The starting design was an antibody Fv, made of a heavy chain (HC) and a light chain (LC), modelled against a loop-rich surface of a cupin domain-containing protein from Nonomuraea. Every structure was predicted, and every binding outcome was inferred from those structures rather than measured.

Target sequence: MPIVLSPEDVVSHDTDARRIWRLLTPETCGANLGAVAGLVAYKYRSPADEPPAGQLGEGHARAEFYYVTQGAGVVRTPAERLEIAAGQAFVIEAGIPHTIWSDQPDQPVLTFYVSLK

Starting design: VH: DVQLQESGPSLVKPSQTLSLTCSVTGDSITSNFRSWIRKFPGNRLEYMGYVSDSGSTYYNPSLKSRISITRDTSKNQYYLDLNSVTTEDTATYYCANGSYAYWGQGTLVTVSA VL: DIVLTQSPATLSVTPGNSVSLSCRASQSIYKELHWYQQKSHESPRLLIKAASTRESGIPSRFSGSGSGTDFTLSINSVETEDFGMYFCQQAYTQLATFGGGTKLEIK

Here is the predicted structure of the unmutated complex.
């Protein structure tokens, strides 16, 4: 029988840049899950605060898969600055530095993400 | 709106630790990367390092284990510690945000006996 | 490290004339080149980001061009307030590096 979870079922991890709900994890779904998944709300960033290529941090050990559920924003990698919007999906390859933000002052961009183990 | 301000001592003796504070107003320090840059006499600028929005750090390899950048999110401040200074560390020190659109006014630190 | 070479080191100009400042990178940095103005006793002021994008509040007489390794800052009809130091900075790698600067001074 499938386990059904909502954001209300977990404690979010909040920063000034984003809010993260870790929904599908070994703790919530069992050790054999093979991935973690959840929701991230990315906050607005004004054009004056956009980072250059050298200010994106480090990439993750594994690829991450994203689907945009609400809003619009930007995904920035060293090579690209891409506009994203609700209904779109994208992948960030393992090891690629990146940052995501909303381009709408009043609204975050919300994504469902999957990170493989 | 967004303002950054460096504070700390203007005179430090050789072998001591140089410690500076960047106070940020009008923005949260965890919304962006936060950097330290210094300008030596003779107009040479050197990037020192950053603390990311998640709290991870990057340091200029030339400063290696001498440098530490930390933050206190409750005070909306981030810090530079540079250990074992010599007279060659005499410079004007700037804090800046990750887009480089906002800089502090700079603080001159002189290292002398 | 990526080395940025600025030329000329000093440029004397009469207000009203136009000038171009050069910055050359030791390897391709794509368009990740920033230009700054720094007047005496002031902090650096970002003029141009990403080679050609003028920062908000910067007068239209400032423009940037180039990609790869060769970059230019142009100032059309220099005004007296424009005198000072100009630096380029690559922001492509985590270790940002700066050019040695060009001093723009009144002739």
């Amino acid at each position: 029988m499938p386990i059904v979870l909502s954001p209300e079922d977990v404690v979010s991890h909040d920063t000034d840049a984003r809010r993260i709900w870790r929904l599908l994890t070994p703790e919530t779904c069992g050790a054999n899950l093979g991935a973690v998944a959840g929701l991230v709300a990315y906050k607005y960033r004004s054009p004056a605060d956009e980072p250059p290529a050298g200010q994106l941090g480090e990439g993750h050990a594994r690829a991450e898969f994203y689907y945009v559920t609400q809003g619009a924003g930007v995904v920035r990698t060293p090579a690209e600055r891409l506009e994203i919007a609700a209904g779109q999906a994208f992948v960030i390859e393992a090891g690629i530095p990146h940052t995501i933000w909303s381009d709408q002052p009043d609204q975050p961009v919300l994504t469902f993400y999957v990170s493989l183990k | 709106d967004v303002q950054l301000q460096e504070s700390g001592p203007s005179l430090v003796k050789p072998s001591q630790t140089l410690s500076l504070t960047c106070s940020v107003t009008g923005d949260s320090i965890t919304s962006n990367f936060r950097s330290w840059i210094r300008k030596f006499p003779g107009n040479r600028l050197e990037y020192m390092g950053y603390v990311s929005d998640s709290g991870s750090t990057y340091y200029n390899p030339s400063l290696k284990s001498r440098i530490s950048i930390t933050r206190d999110t409750s005070k909306n401040q981030y810090y530079l510690d540079l250990n074992s200074v010599t007279t060659e560390d005499t410079a004007t020190y700037y804090c800046a945000n990750g887009s480089y659109a906002y800089w502090g006014q700079g603080t001159l630190v002189t290292v002398s006996a | 490290d990526i080395v940025l070479t600025q030329s000329p080191a000093t440029l004397s100009v009469t207000p009203g004339n136009s000038v171009s400042l050069s910055c050359r990178a030791s390897q391709s940095i794509y368009k990740e080149l920033h230009w700054y103005q720094q007047k005496s006793h002031e902090s650096p002021r970002l003029l141009i980001k990403a080679a050609s994008t003028r920062e908000s509040g910067i007068p239209s007489r400032f423009s940037g061009s180039g990609s790869g390794t060769d970059f230019t800052l142009s100032i059309n009809s220099v005004e007296t307030e424009d005198f000072g130091m100009y630096f380029c900075q690559q922001a492509y790698t985590q270790l940002a590096t700066f050019g040695g600067g060009t001093k723009l001074e009144i002739k």

Numbering is sequential along each chain, and residues without an HC or LC label belong to the target. The Fv sat mainly over the target stretch from Pro47 to Gly57. HC Phe33 and HC Tyr100 lay against Gln55, while the backbones of LC Ala91 and LC Tyr92 hydrogen-bonded to that of Gly54. Outside this stretch, HC Ser28 and HC Thr30 hydrogen-bonded to Asp16, and LC Glu32 formed a salt bridge with Arg76.

Introducing LC p.Tyr92Leu gave a predicted improvement in binding. Both residues at this CDR-L3 position made the same backbone hydrogen bond with Gly54, so the contacts did not explain the gain. The edit was carried forward.

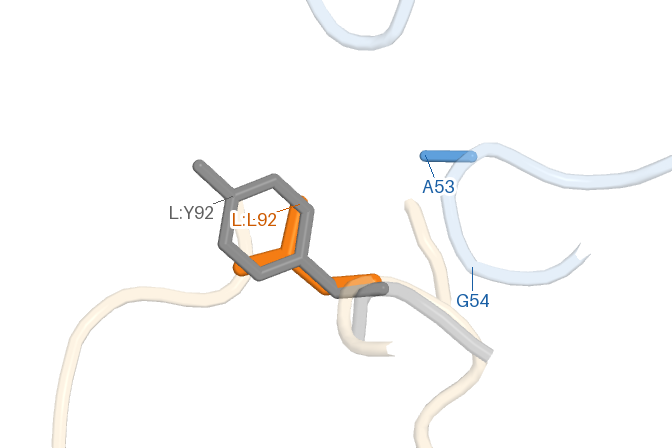
LC p.Tyr92Leu beside target Ala53 and Gly54, with the old side chain gray, the new one orange and target residues blue. Only one of the repeated predictions is pictured each time, with dashes for its possible hydrogen bonds; some don't hold up in repeat predictions, and the text doesn't count them.

With HC p.Asn32Arg and LC p.Thr93Ser, the binder was expected to bind far less tightly. In CDR-H1, the asparagine had only grazed Asp49. The arginine formed a salt bridge with it but also lay against Arg45, where like charges may have repelled. LC residue 93 brushed Gly54 before and after. Neither edit was kept.

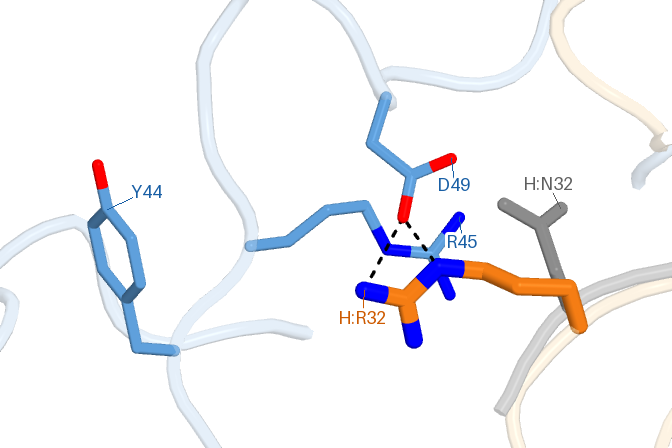
HC p.Asn32Arg with target Tyr44, Arg45 and Asp49.

The variant with HC p.Tyr102Val and LC p.Ala91Phe was predicted to bind the target far worse. HC Tyr102 in CDR-H3 had rested on Ala48, and LC Ala91 in CDR-L3 on Pro52. The variant could not be placed reliably and was dropped. A phenyl ring may have been too large beside Pro52, although either edit could have been responsible.

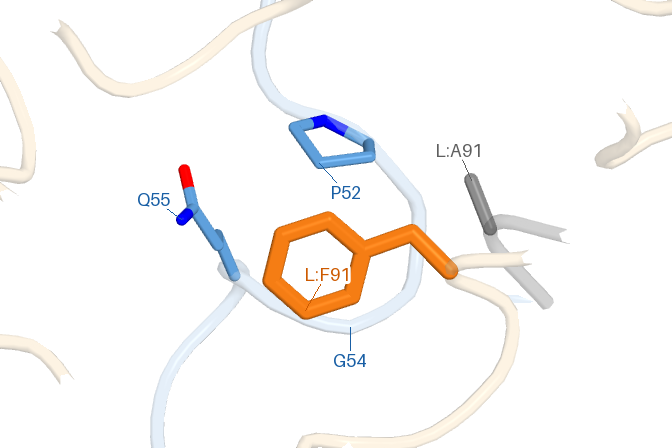
LC p.Ala91Phe with target Pro52, Gly54 and Gln55.

Introduced alone, LC p.Thr93Ser was a setback for modelled binding and was not retained. Both residues made only glancing contact with Gly54, leaving the cost of the missing methyl group unexplained. The loss was smaller than with HC p.Asn32Arg alongside, suggesting that the arginine had added its own penalty.

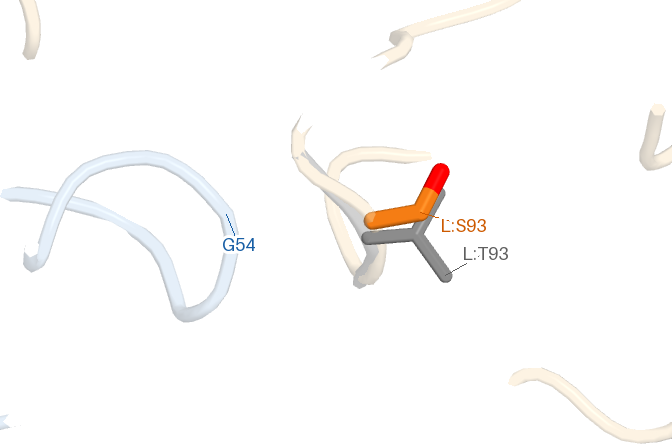
LC p.Thr93Ser beside target Gly54.

For HC p.Ser28Asn, HC p.Asp53Trp, HC p.Tyr102Ala and LC p.Glu32Arg together, the prediction was severely impaired binding. The original HC residues had respectively hydrogen-bonded to Asp16, skirted Ala17 and Arg18, and rested on Ala48. Reversing the charge of LC Glu32 in CDR-L1 plausibly turned attraction to Arg76 into repulsion. However, no dependable pose emerged, and the set was discarded without the cause being isolated.

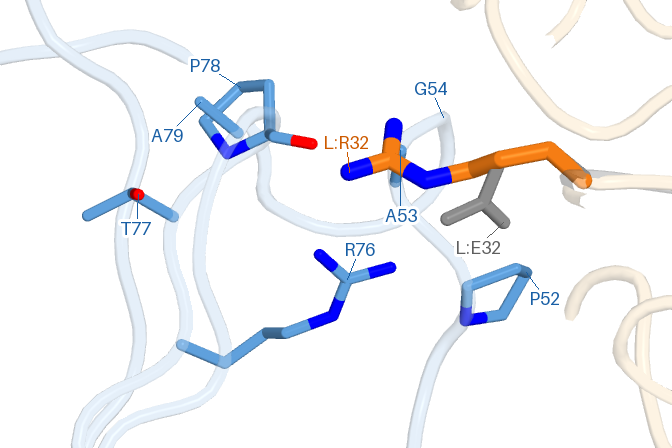
LC p.Glu32Arg, laid onto the earlier design's pose, with target Pro52 to Gly54 and Arg76 to Ala79.

Between the best design so far and the LC p.Ala91Val variant, the better predicted binder was the existing design. Valine preserved the contacts with Pro52 and Gly54 and added a backbone hydrogen bond to Ala53. However, HC Tyr47 lost its hydrogen bond to Gln55, and HC Ala101 came away from Ala48. In this setting, the branched side chain may have shifted the fit of the target loop.

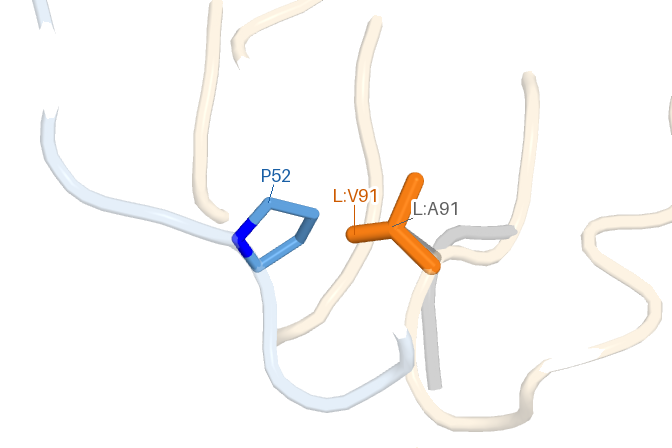
LC p.Ala91Val beside target Pro52.

Introducing HC p.Asn97Arg and HC p.Tyr100Ala, both in CDR-H3, produced a steep decline in computed binding. The arginine turned a marginal contact with Asp49 into a salt bridge, but the alanine gave up the tyrosine's packing against Pro52 and Gln55 and its hydrogen bond to Gln55. Other residues lost contacts with Asp49, Ala53 and Gly57. Removal of the ring was a likely but unproven cause, and both edits were dropped.

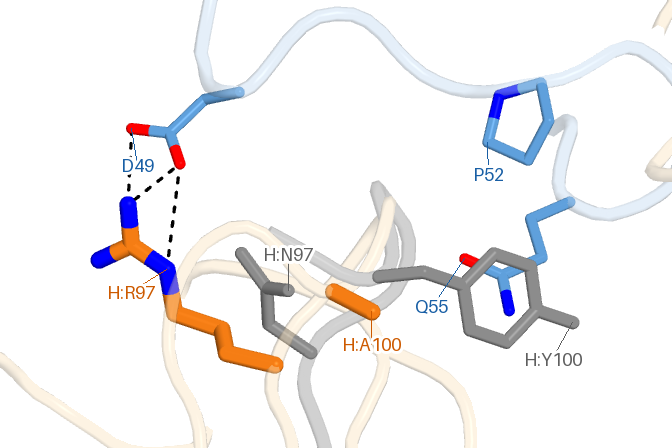
HC p.Tyr100Ala and HC p.Asn97Arg with target Asp49, Pro52 and Gln55.

With LC p.Ala91Thr and LC p.Leu92Trp, the binder was expected to bind much less tightly. Both positions had held Gly54 through their backbones, and the variant had no trustworthy pose. Enlarging these neighbours together may have disturbed the close approach that backbone pairing requires. The pair was set aside.

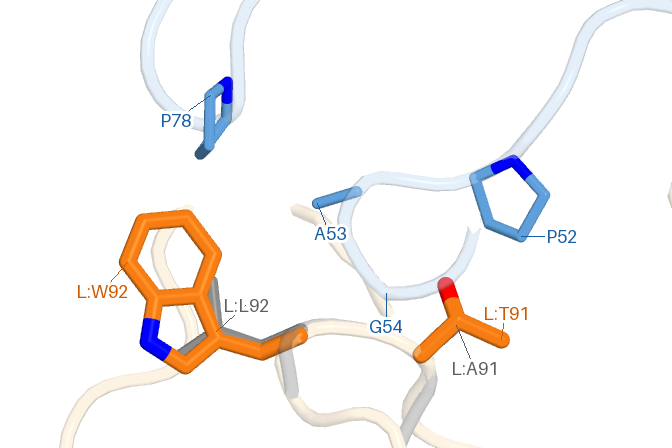
LC p.Ala91Thr and LC p.Leu92Trp with target Pro52, Ala53, Gly54 and Pro78.

The variant combining HC p.Phe33Tyr, HC p.Gly98Phe, LC p.Glu55Asp and LC p.Leu92Ala was modelled as binding far worse. HC Phe33 had covered Gln55 to Gly57, LC Leu92 had paired with Gly54, and LC Glu55 had just reached Ala48. HC Gly98 had lightly touched Pro51, Pro52 and Gln55, perhaps leaving no room for a ring. The variant's placement was too uncertain to confirm this, and none of its edits was kept.

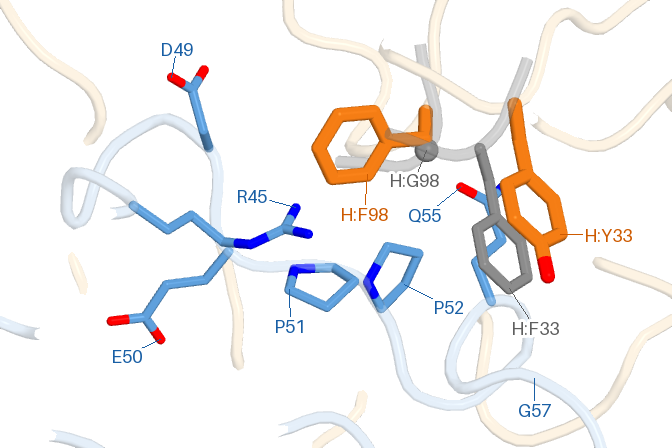
HC p.Gly98Phe and HC p.Phe33Tyr with target Arg45, Asp49 to Pro52, Gln55 and Gly57.

Introduced together, LC p.Tyr30Lys and LC p.Glu55Met were an improvement for predicted binding. LC residue 30 in CDR-L1 made no lasting target contact in either form. In CDR-L2, methionine settled against Ala48, which glutamate had hardly reached, while HC Ala101 lost its contact there. A nonpolar side chain suits alanine's methyl group, although the gain could not be assigned to one edit. Both were carried forward.

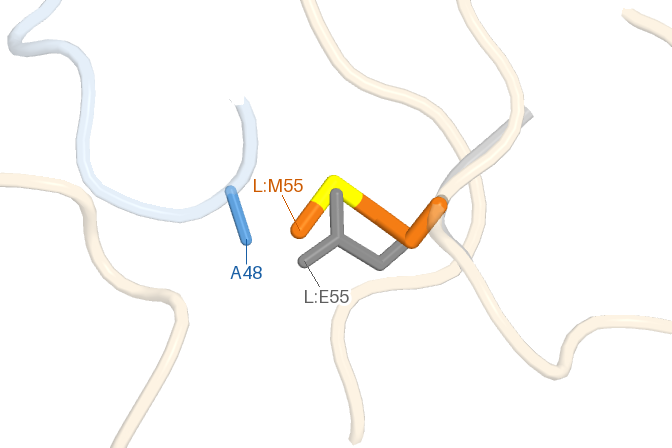
LC p.Glu55Met beside target Ala48.

For HC p.Tyr100Phe, LC p.Lys30Tyr, LC p.Ala91Val and LC p.Leu92Tyr, the prediction was essentially unaltered binding. Phenylalanine lost the hydrogen bond to Gln55 but still lay against it and Pro52. LC residues 91 and 92 kept their contacts, and LC residue 30 still had no stable partner. Gains may have offset the two reversions, and the best design so far stood.

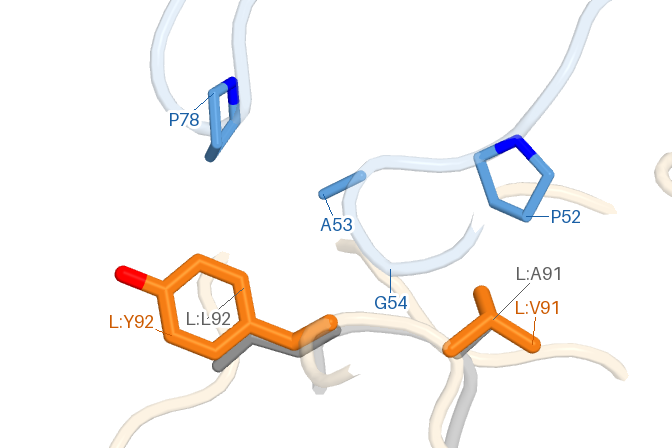
LC p.Ala91Val and LC p.Leu92Tyr with target Pro52, Ala53, Gly54 and Pro78.

Of the best design so far and the HC p.Phe33Ile variant, the former was computed to bind better. The CDR-H1 phenylalanine had spanned Gln55, Leu56 and Gly57, whereas isoleucine reached only Gln55. The salt bridge from HC Asp53 to Arg18 and the bond from LC Leu92 to Gly54 also disappeared. New contacts elsewhere with Ala48, Glu50 and Gln55 apparently did not make up for the broad, flat ring.

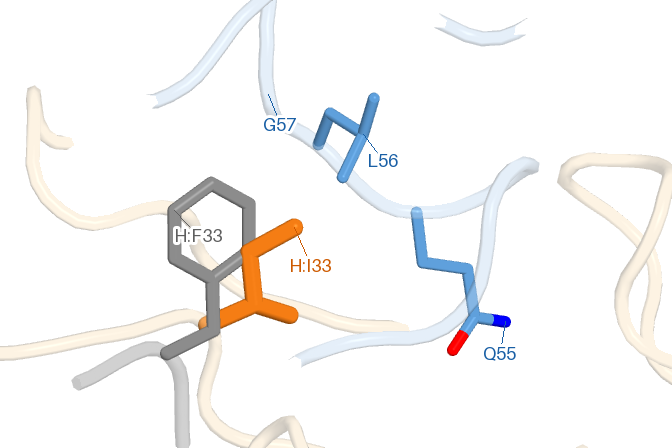
HC p.Phe33Ile with target Gln55, Leu56 and Gly57.

Introducing HC p.Ser99His brought a large decline in predicted binding. The CDR-H3 serine had hydrogen-bonded to Asp49 and to the backbone of Ala48. Histidine instead bonded to the Asp49 backbone and extended onto Pro51. A small hydroxyl seemed to suit this site better than a bulky imidazole, and serine was retained.

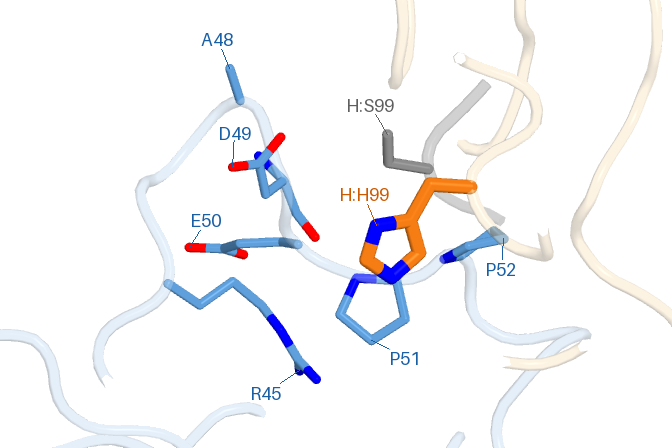
HC p.Ser99His with target Arg45 and Ala48 to Pro52.

With HC p.Tyr100Phe, LC p.Met55Glu, LC p.Ala91Val and LC p.Leu92Tyr, the binder was expected to bind about as tightly as before. Phenylalanine again kept the ring contacts without the hydrogen bond, and the pairing with Gly54 persisted. LC residue 55 left Ala48 while HC Tyr102 came into contact with it, possibly in compensation. The edits were not adopted.

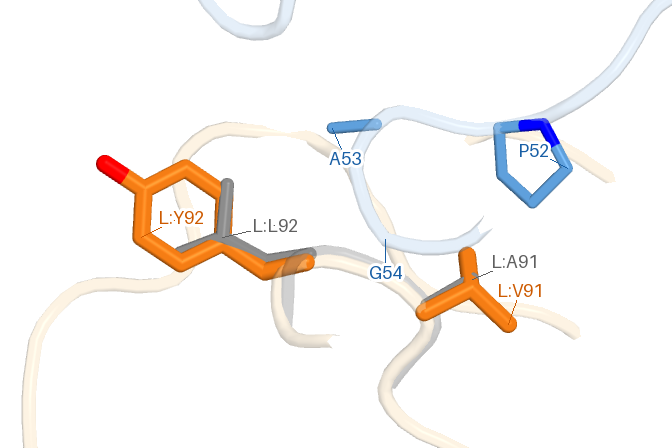
LC p.Ala91Val and LC p.Leu92Tyr with target Pro52, Ala53 and Gly54.

The LC p.Glu32Ile variant was predicted to bind the target far worse. Glutamate had linked the Ala53 backbone and Arg76 through a hydrogen bond and a salt bridge. The isoleucine side chain could form neither and merely skimmed the surface. This single edit, which was rejected, suggested that the carboxylate was a major anchor.

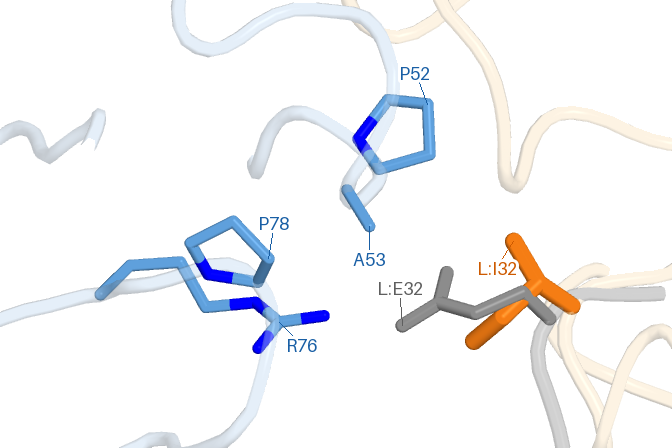
LC p.Glu32Ile with target Pro52, Ala53, Arg76 and Pro78.

Introduced into this binder, HC p.Asn32Lys and LC p.Gln94Pro were roughly neutral for modelled binding. Lysine replaced a hydrogen bond to Asp49 with packing and a salt bridge, without the approach to Arg45 seen for arginine. In CDR-L3, proline remained peripheral near Gly54, as glutamine had been. The cost of stripping water from charged groups may have offset the new bridge, and the best design so far was unchanged.

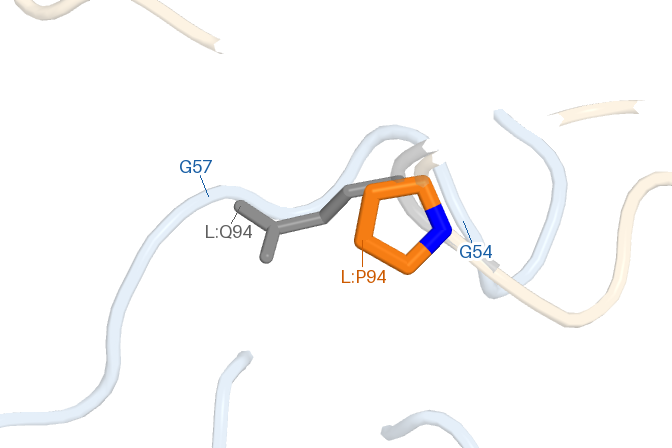
LC p.Gln94Pro with target Gly54 and Gly57.

For HC p.Asn32Lys, HC p.Tyr100Phe, LC p.Ala91Val and LC p.Gln94Pro together, the prediction was improved binding. Lysine paired with Asp49, phenylalanine lay against Pro52 and Gln55 without tyrosine's hydrogen bond, valine kept alanine's contacts, and proline stayed peripheral. HC Tyr50 gained contact with Gln55, and HC Ala101 returned to Ala48. Because the lysine and proline had been neutral as a pair, the gain appeared to need one or both of the other edits. Valine, unfavorable on its own earlier, may have fitted better once the other residue on Pro52 had lost its hydroxyl. All four edits were carried forward.

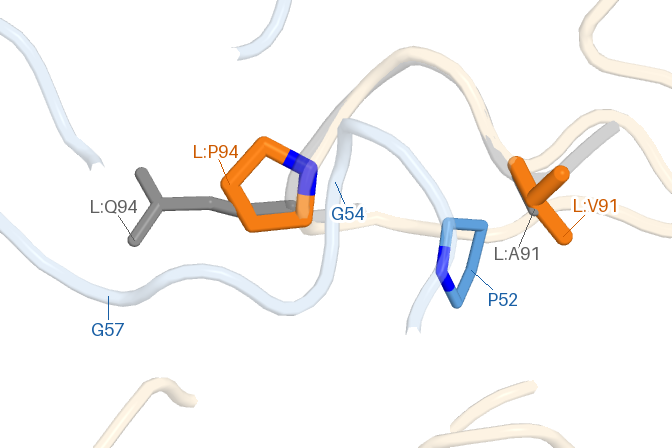
LC p.Ala91Val and LC p.Gln94Pro with target Pro52, Gly54 and Gly57.

Between the best design so far and its LC p.Thr93Ser variant, neither was clearly the better predicted binder. Contact with Gly54 stayed faint and did not explain why the same edit had been costly in an earlier background. Threonine was retained.

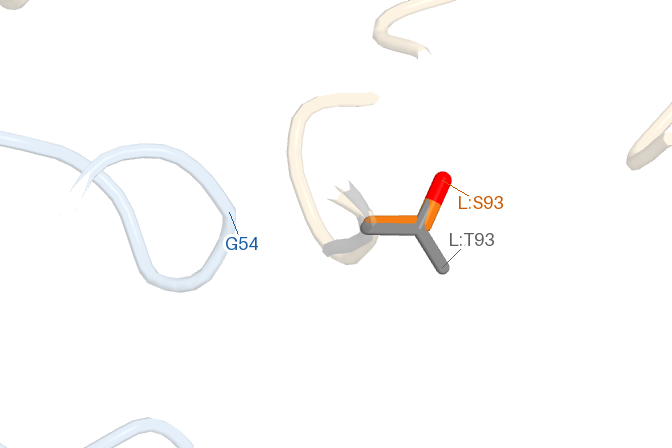
LC p.Thr93Ser next to target Gly54.

The best design overall carried HC p.Asn32Lys and HC p.Tyr100Phe with LC p.Tyr30Lys, LC p.Glu55Met, LC p.Ala91Val, LC p.Tyr92Leu and LC p.Gln94Pro. Its interface was modelled with confidence, and it was predicted to bind far better than the starting design.

Final design: VH: DVQLQESGPSLVKPSQTLSLTCSVTGDSITSKFRSWIRKFPGNRLEYMGYVSDSGSTYYNPSLKSRISITRDTSKNQYYLDLNSVTTEDTATYYCANGSFAYWGQGTLVTVSA VL: DIVLTQSPATLSVTPGNSVSLSCRASQSIKKELHWYQQKSHESPRLLIKAASTRMSGIPSRFSGSGSGTDFTLSINSVETEDFGMYFCQQVLTPLATFGGGTKLEIK

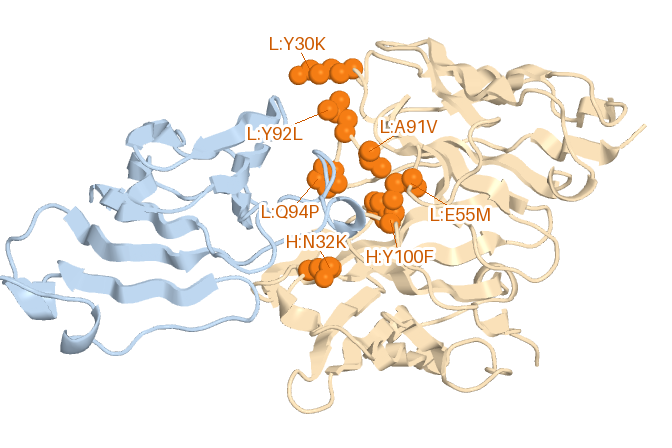
The whole final complex, with the target pale blue, the binder pale orange and side chains that differ from the start as orange spheres.

Overall, the predictions favored aromatic rings against the target loop from Pro52 to Gly57: phenylalanine at HC 33, and phenylalanine or tyrosine at HC 100. They also favored glutamate at LC 32 for Ala53 and Arg76, and a small hydrogen-bonding serine at HC 99 for Ala48 and Asp49. LC 91 and LC 92 held Gly54 through their backbones. Leucine was preferred at LC 92, and LC 91 suited alanine or, in combinations that included HC Phe100, valine. Lysine at HC 32 and methionine at LC 55 matched Asp49 and Ala48 chemically, although neither was tested alone. The best design also kept polar contacts from HC Ser28 and HC Thr30 to Asp16, and from HC Asp53 to Arg18.

The predictions disfavored removing the charge at LC 32, replacing the ring at HC 33 with isoleucine, and enlarging HC 99 to histidine. Combined edits argued less directly against arginine at HC 32, alanine at HC 100, and large rings at HC 98 or LC 91. Some edits fared differently in different backgrounds, so each was best judged together with its neighbours.